The target is C-type lectin domain family 4 member G-like from Saccostrea, possibly one domain of it.

Target sequence: MVCLLNTRFLEERDGWKFFGNYKACESGWYPFAGHCYYLNETKVTWKAAKTQCTVQNSYLVEVNSAKEYKWISEMFLSENGNGNNTLITTTWIGARRKNDNVTWVQSNEPVLQSWVASSLDGRGNCVFMKYTGHWIDVSCGSAKHLHASVCEKMV

Starting nanobody, numbered sequentially: QVQLQESGGGLVQPGGSLRLSCAASGLTSSIIGMGWFRQAPGKEREFVAMIFRRSGFSDYADSVKGRFTISRDNGKNTVYLQMDSLKPEDTAVYYCAALPRGGGVYPDDPYYDSWGQGTQVTVSS

Folding the sequences together gives this model.
Amino acid sequence: MVCLLNTRFLEERDGWKFFGNYKACESGWYPFAGHCYYLNETKVTWKAAKTQCTVQNSYLVEVNSAKEYKWISEMFLSENGNGNNTLITTTWIGARRKNDNVTWVQSNEPVLQSWVASSLDGRGNCVFMKYTGHWIDVSCGSAKHLHASVCEKMV
Amino acid sequence: QVQLQESGGGLVQPGGSLRLSCAASGLTSSIIGMGWFRQAPGKEREFVAMIFRRSGFSDYADSVKGRFTISRDNGKNTVYLQMDSLKPEDTAVYYCAALPRGGGVYPDDPYYDSWGQGTQVTVSS
Repeated sequence: MVCLLNTRFLEERDGWKFFGNYKACESGWYPFAGHCYYLNETKVTWKAAKTQCTVQNSYLVEVNSAKEYKWISEMFLSENGNGNNTLITTTWIGARRKNDNVTWVQSNEPVLQSWVASSLDGRGNCVFMKYTGHWIDVSCGSAKHLHASVCEKMV
Repeated sequence: QVQLQESGGGLVQPGGSLRLSCAASGLTSSIIGMGWFRQAPGKEREFVAMIFRRSGFSDYADSVKGRFTISRDNGKNTVYLQMDSLKPEDTAVYYCAALPRGGGVYPDDPYYDSWGQGTQVTVSS
């Protein structure tokens, strides 16, 4: 009864799945679709958030699909942000405005807005995402705009 | 420990309907979703549908889109699979499974943590 065999998860240090070989993310990182994600709960500027991800050999999250958004939302985002200590209300994302165009900083790809509830009005050059799925552009370095962040890297 | 109990399987004519239920107990915050899989004789287990616990976002295998609907109760501890317009090729044992938070495995990589014992669905004329 192969389908009744026990399911096991990789511990980050023990690393390996027993239903087949796959690599899990390191401790504190959550895997999705070939990438690893890390939550920084401390509210900081976009520039500081980018640096926090770079120090971990990663980048500010780049949200490339509705499925990725839905998973990030399920994993990290909540209206209250304190349902447990892994939920936040907003996150910086790795999008930046350059010459009136919004691009992903890590991939250099254009930000696709056809699936996003966009409010990018030119108020600033850096972008955060609310638990509602709205994206808002604001100053990259102003102490008036402090948010948590999600880092992303390849498995 | 998460325990899953399926019910609602049976024999049905082609074009008919069934509603499967999966009652979960012992769900922890580490479980972010639930799903349905099926295995026909001589075939590999295949994904059918999934639903996230908090958001209610759901997704389906192409072979069942438009015919099957996954849903959950308000307590989010029971999921349902409404199966309409059933075909002989839907004949299988249907399994409920829990999607763990730490696995990061989306439905197309079926490392679901816990499984029910399955319920038989037979569609025959």

Every structure and binding outcome here is a computational prediction, not a measurement.

The first mutant carries Arg54Val and Ser55Asn in the binder's CDR2 loop and Tyr111Thr in CDR3. The starting design, our first incumbent, has no reliable pose, so the old contacts are unknown. Swap in these three and the binder is predicted to end up weaker. Its placement is also uncertain, so contacts cannot explain why.

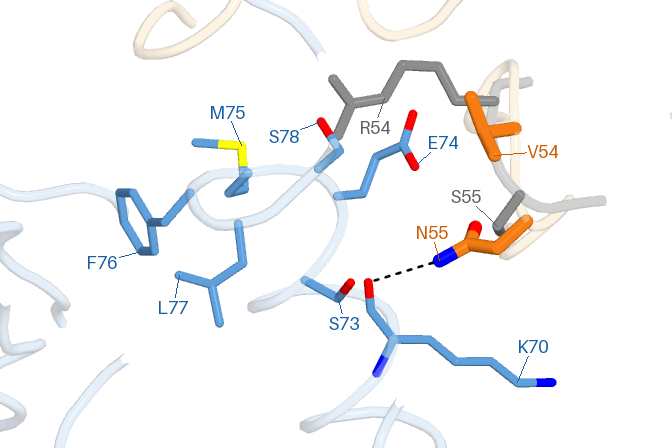
Arg54Val and Ser55Asn near target Lys70 and Ser73 through Ser78, with old side chains gray, new ones orange and target residues blue. In every panel, a dashed line is a polar contact in that particular model; the text follows the consensus of the predictions, so the two can differ.

Next come Asp59Glu in CDR2 and Tyr106Asp and Tyr112Ser in CDR3. Their predicted effect on binding is detrimental. Two aromatic rings give way to small polar groups, and no dependable pose emerges.

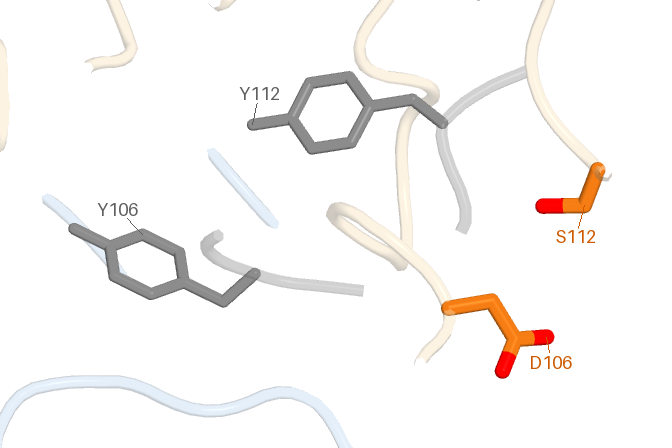
Tyr106Asp and Tyr112Ser, with no target residue close enough to draw.

Pro100Met and Tyr111Asp remove a backbone constraint from CDR3 and add a negative charge. Against the incumbent, this mutant loses on predicted affinity. It too lacks a trustworthy pose, leaving the cause open.

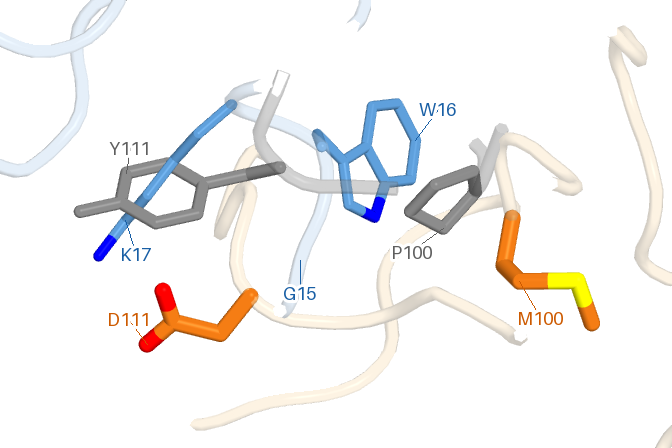
Tyr111Asp and Pro100Met with target Gly15, Trp16 and Lys17.

Tyr106Thr and Tyr111Phe take a ring from one CDR3 position and a hydroxyl from another. Computed affinity after these mutations stands below the incumbent's. There is still no settled interface to interpret.

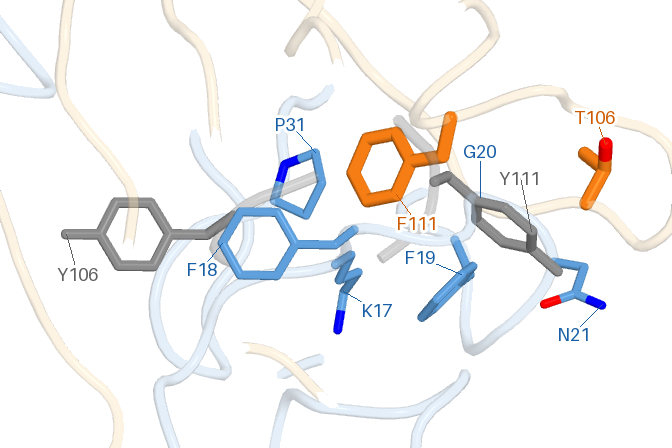
Tyr111Phe and Tyr106Thr with target Phe18, Phe19 and Pro31.

Arg101Lys, Gly102Phe and Val105Ala alter one short stretch of CDR3. Swap them in and the binder is predicted to end up far stronger, becoming the new incumbent. A credible pose appears: Lys101 lies against target Tyr30 and Met75, Phe102 against Tyr30, and Ala105 against Phe32 and Ala33. The new ring and lysine's hydrocarbon stem plausibly suit this largely nonpolar patch, though no mutation can be credited alone.

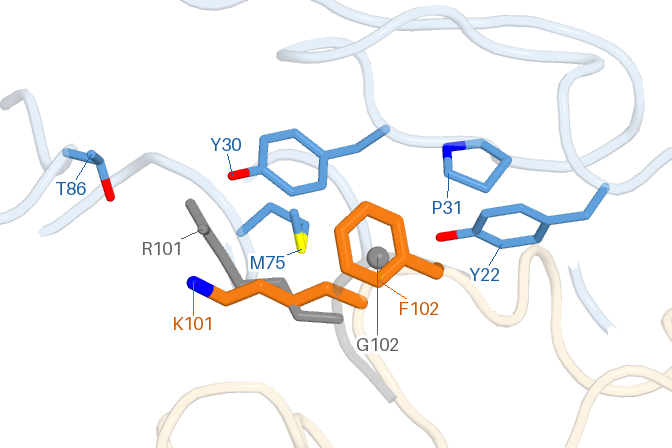
Arg101Lys and Gly102Phe with target Tyr30, Pro31 and Met75.

On this background, Phe57His changes a CDR2 ring resting against target Lys70, and Tyr111Lys changes one that grazes target Phe19. The modelled effect on binding is strongly detrimental. The pose becomes unreliable, perhaps because polar histidine covers the stem of Lys70 less well, or because position 111 tolerates charge poorly.

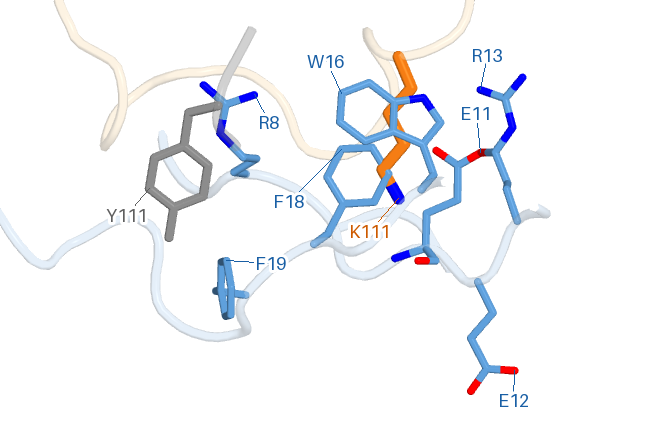
Tyr111Lys with target Arg8, Arg13, Trp16 and Phe19.

Phe57His is now paired with Tyr111Arg, altering the same contacts with target Lys70 and Phe19. Against the incumbent, this mutant loses heavily on predicted affinity. Again no pose is secure. Both mutants combine His57 with a positive charge at 111, so the two explanations remain entangled.

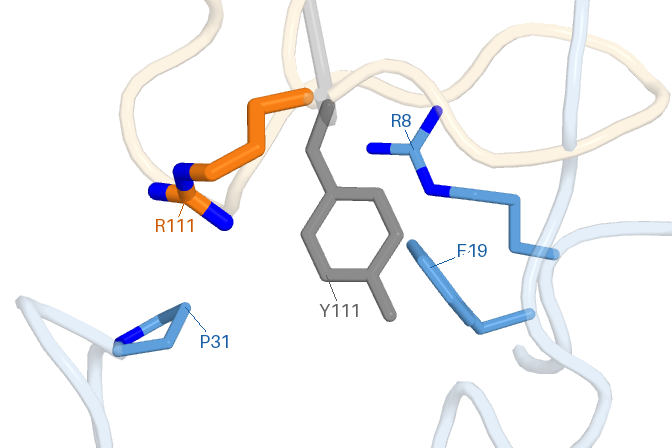
Tyr111Arg with target Arg8, Phe19 and Pro31.

The next mutant combines Ile32His in CDR1 with Phe52Glu and Arg54Asn in CDR2. Ile32 touches target Met75, while Phe52 sits against target Lys70, Trp71 and Glu74. Arg54 hydrogen-bonds to the target backbone at Ser73, Glu74 and Leu77 and reaches Leu87. Expected affinity afterwards stands far below the incumbent's. No clear pose survives. Two hydrophobic contacts turning polar, with an acid placed beside target Glu74, could account for this.

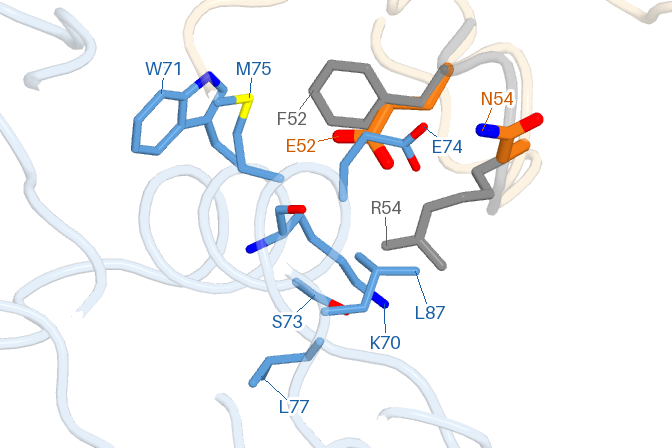
Arg54Asn and Phe52Glu with target Lys70, Trp71, Glu74 and Leu77.

Tyr106Arg replaces a ring leaning on target Lys67, and Tyr111Phe trims the side chain grazing target Phe19. Swap in both and the modelled binder ends up much weaker. Its position is unresolved, although repulsion between Arg106 and target Lys67 is a reasonable suspicion.

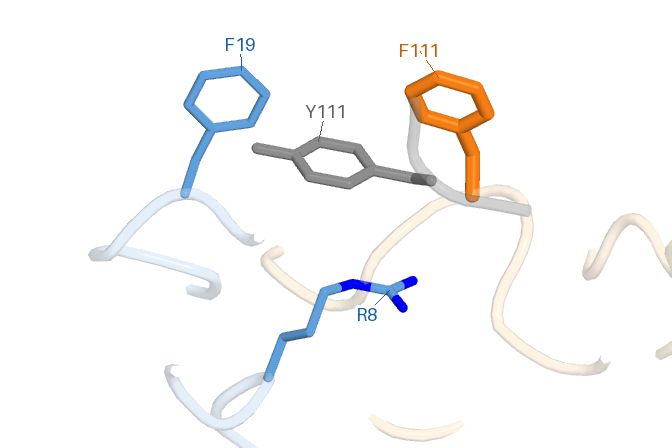
Tyr111Phe with target Arg8 and Phe19.

Asp59Asn, Gly104Phe and Tyr111Asn change residues that only brush the target, respectively at Lys67, at Pro31 and Phe32, and at Phe19. The predicted effect is severely detrimental, and the binder can no longer be placed reliably. Light contact need not mean spare room: Gly104 may permit a turn or close approach that phenylalanine cannot.

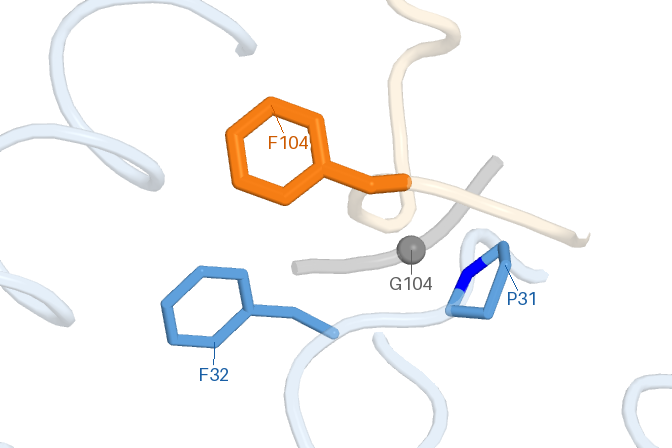
Gly104Phe with target Pro31 and Phe32.

Phe52Leu, Tyr111Ser and Tyr112Phe come together. Phe52 meets target Lys70, Trp71 and Glu74, Tyr111 skims target Phe19, and Tyr112 has no consistent partner. Against the incumbent, the mutant loses by a wide margin on computed affinity. With no firm pose, we can only guess that leucine, though hydrophobic, substitutes poorly for a flat ring against this helix.

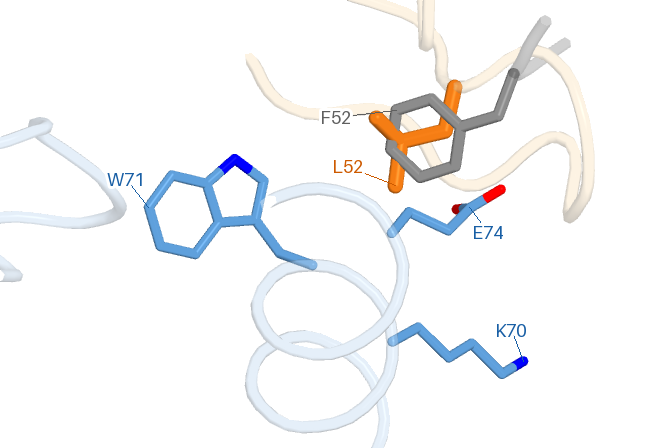
Phe52Leu with target Lys70, Trp71 and Glu74.

Lys101Arg restores the original residue where lysine contacts target Tyr30 and Met75, while Asp113Ala removes a CDR3 acid with no steady target contact. Predicted affinity after this pair stands far below the incumbent's. Arg101 keeps both partners and adds a hydrogen bond to the backbone of Met75, Ala113 stays unengaged, and the pose shifts. An extra hydrogen bond thus guarantees nothing. The bulkier arginine may displace the binder, or Asp113 may help shape its loop.

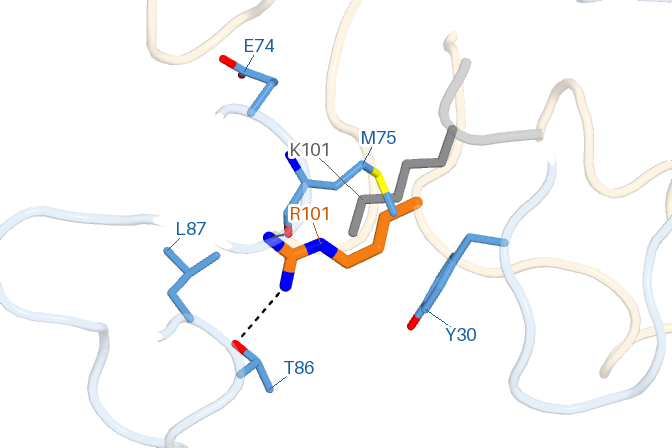
Lys101Arg with target Tyr30, Glu74 and Met75.

Phe52Trp enlarges the ring against target Lys70, Trp71 and Glu74, Arg54Asn shortens the side chain bonded to the target backbone, and Pro110Trp replaces a CDR3 contact with target Phe19. Swap these in and the binder is expected to end up weaker. In a shifted pose, both tryptophans keep the old partners, while binder Phe57 and Phe102 gain target Thr132 and Leu10, respectively. Asn54 hydrogen-bonds to target Glu74 but loses arginine's bonds to the target backbone and its contact with Leu87, which may outweigh those gains.

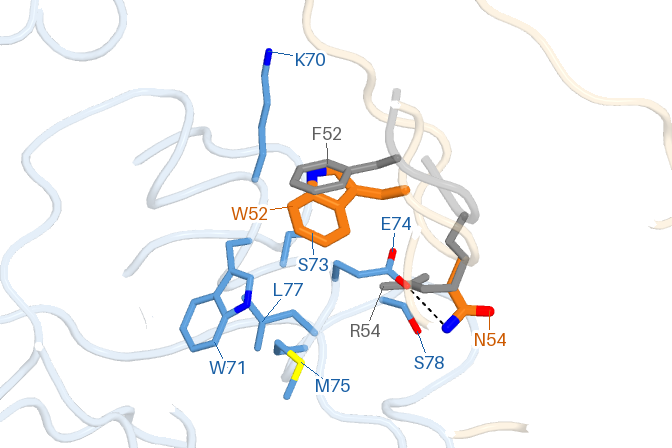
Arg54Asn and Phe52Trp with target Trp71, Ser73, Glu74 and Leu77.

In CDR1, Ser29Phe enlarges a residue with no lasting target contact, and Ile32Val shortens the one touching target Met75. The computed effect on binding is sharply detrimental. The pose is no longer dependable. Valine may fall short of Met75, or the new ring may disturb the loop.

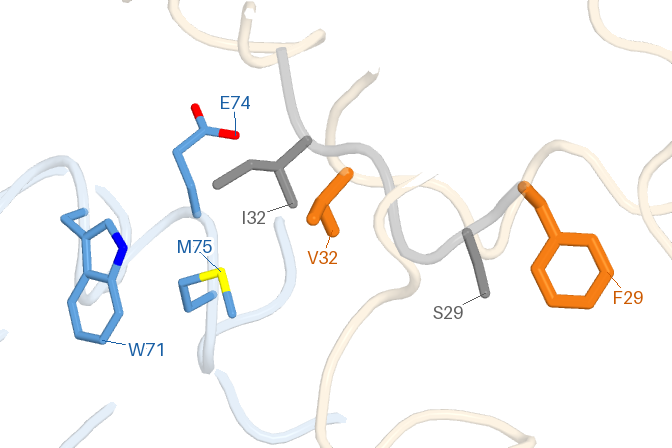
Ile32Val and Ser29Phe with target Trp71, Glu74 and Met75.

Phe52His puts a polar ring where phenylalanine meets target Lys70, Trp71 and Glu74. With it come Gly103Leu, at a glancing contact with target Pro31, and Asp113Glu, at a position without a steady partner. Against the incumbent, this mutant loses badly on predicted affinity. No convincing pose remains, and either poorer packing at 52 or crowding at 103 could be responsible.

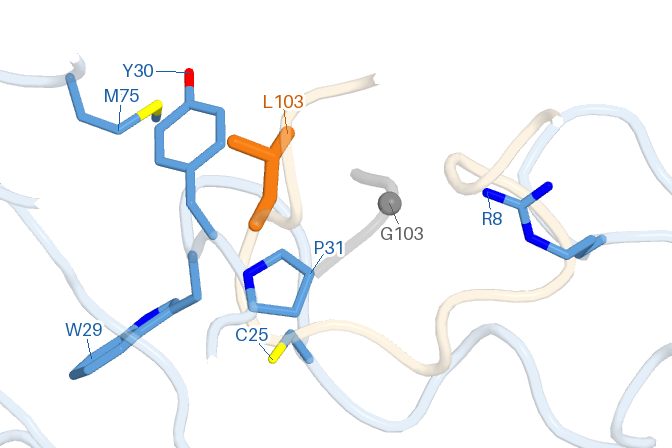
Gly103Leu with target Trp29, Tyr30 and Pro31.

Phe102Tyr adds a hydroxyl to the ring on target Tyr30, and Ala105Tyr greatly enlarges the residue touching target Phe32 and Ala33. Predicted affinity after these mutations stands above the incumbent's, and both are carried forward. Tyr102 keeps Tyr30, Tyr105 retains only Phe32, and binder Tyr106 loses its packing against target Lys67. Ring-to-ring contact with Phe32 may more than compensate, but the two mutations are not tested separately.

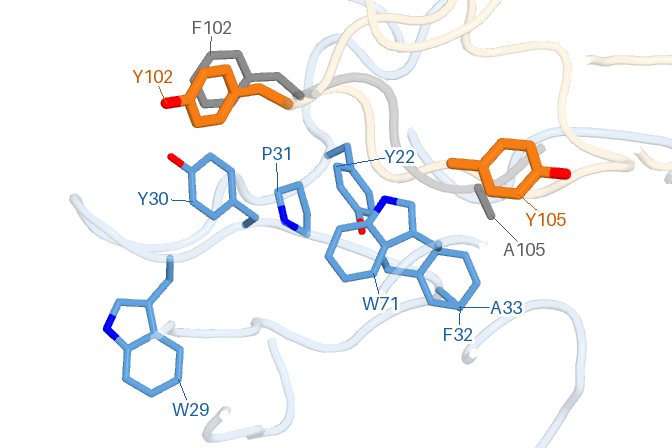
Ala105Tyr and Phe102Tyr with target Tyr30, Phe32 and Ala33.

The new incumbent receives Lys101Arg, Gly103Ser and Pro110Glu. Its Lys101 rests on target Tyr30 and Met75, Gly103 grazes target Pro31, and Pro110 now lacks a steady partner. Swap in all three and the binder is predicted to end up far weaker. Arg101 keeps Met75 but leaves Tyr30, bonding to the target backbone at Glu74 and Leu77, while Ser103 and Glu110 make only faint contacts. As the pose shifts, binder Ile32 gains target Glu74, binder Phe57 and Asp59 gain Lys67, and binder Arg54 loses Leu87. The rearranged interface probably fits less well.

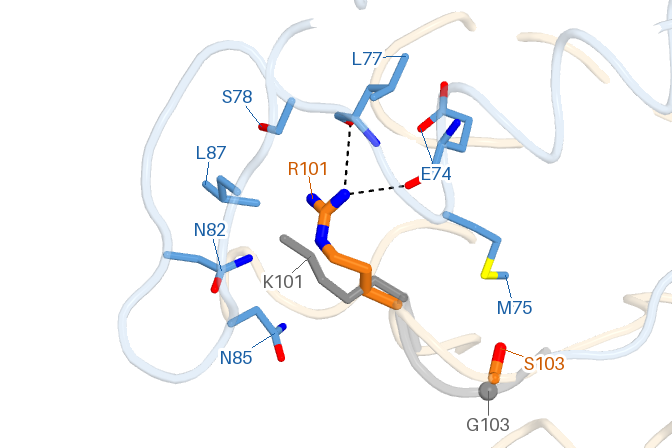
Lys101Arg and Gly103Ser with target Glu74, Met75 and Leu77.

Lys101Arg and Pro110Glu now accompany Tyr111Phe, whose tyrosine lies against target Phe19 in the incumbent. The predicted effect on binding is detrimental. Arg101 holds target Tyr30 and Met75 and bonds to the latter's backbone, Glu110 brushes target Phe19, Gly20 and Tyr22, and Phe111 contacts Phe19 and Tyr22. These contacts do not explain the loss, but the pose moves, as it does whenever arginine returns to 101.

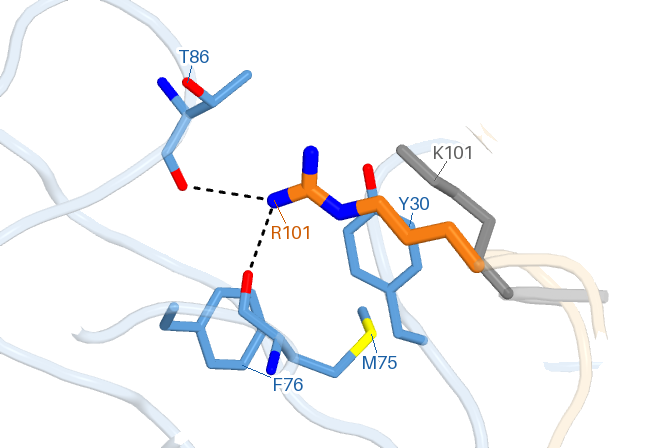
Lys101Arg with target Tyr30, Met75 and Phe76.

The best design overall is the Phe102Tyr and Ala105Tyr mutant, which differs from the start by Arg101Lys, Gly102Tyr and Val105Tyr. It is predicted to bind far better than the start, with moderate confidence in its interface.

Final sequence: QVQLQESGGGLVQPGGSLRLSCAASGLTSSIIGMGWFRQAPGKEREFVAMIFRRSGFSDYADSVKGRFTISRDNGKNTVYLQMDSLKPEDTAVYYCAALPKYGGYYPDDPYYDSWGQGTQVTVSS

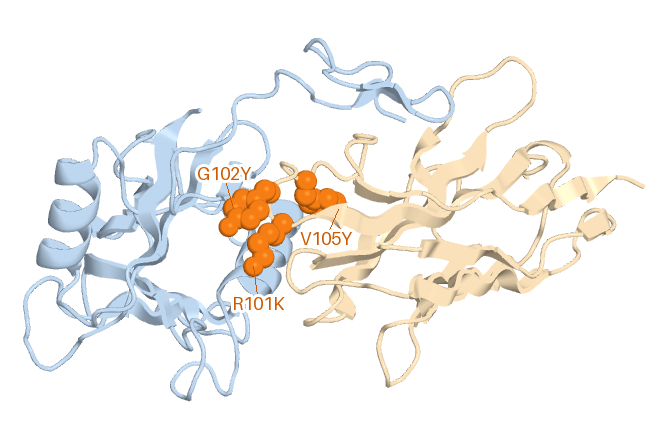
The final complex, with the target pale blue, the binder pale orange and side chains that differ from the start as orange spheres.

The predictions favor a binder that covers two neighboring surfaces. On the target's Tyr30 to Phe32 strand, they favor lysine at binder position 101, bridging Tyr30 and Met75, with tyrosines at 102 and 105. Along the target's Lys70 to Met75 helical stretch, they favor isoleucine at 32, phenylalanines at 52 and 57, and a long hydrogen-bond donor, arginine, at 54. Binder Ser55 hydrogen-bonds to target Glu74, and the backbone of Ser58 to target Lys70. Elsewhere, binder Tyr111 meets target Phe19, framework Arg45 meets target Trp16, and the backbone of Asp113 bonds to target Arg13.

The predictions disfavor arginine at 101, polar replacements at 32, 52 and 57, shortening Arg54, added bulk at Gly103 or Gly104, and replacing Tyr111. Because every mutant changes several residues, each of these preferences is an inference from combinations.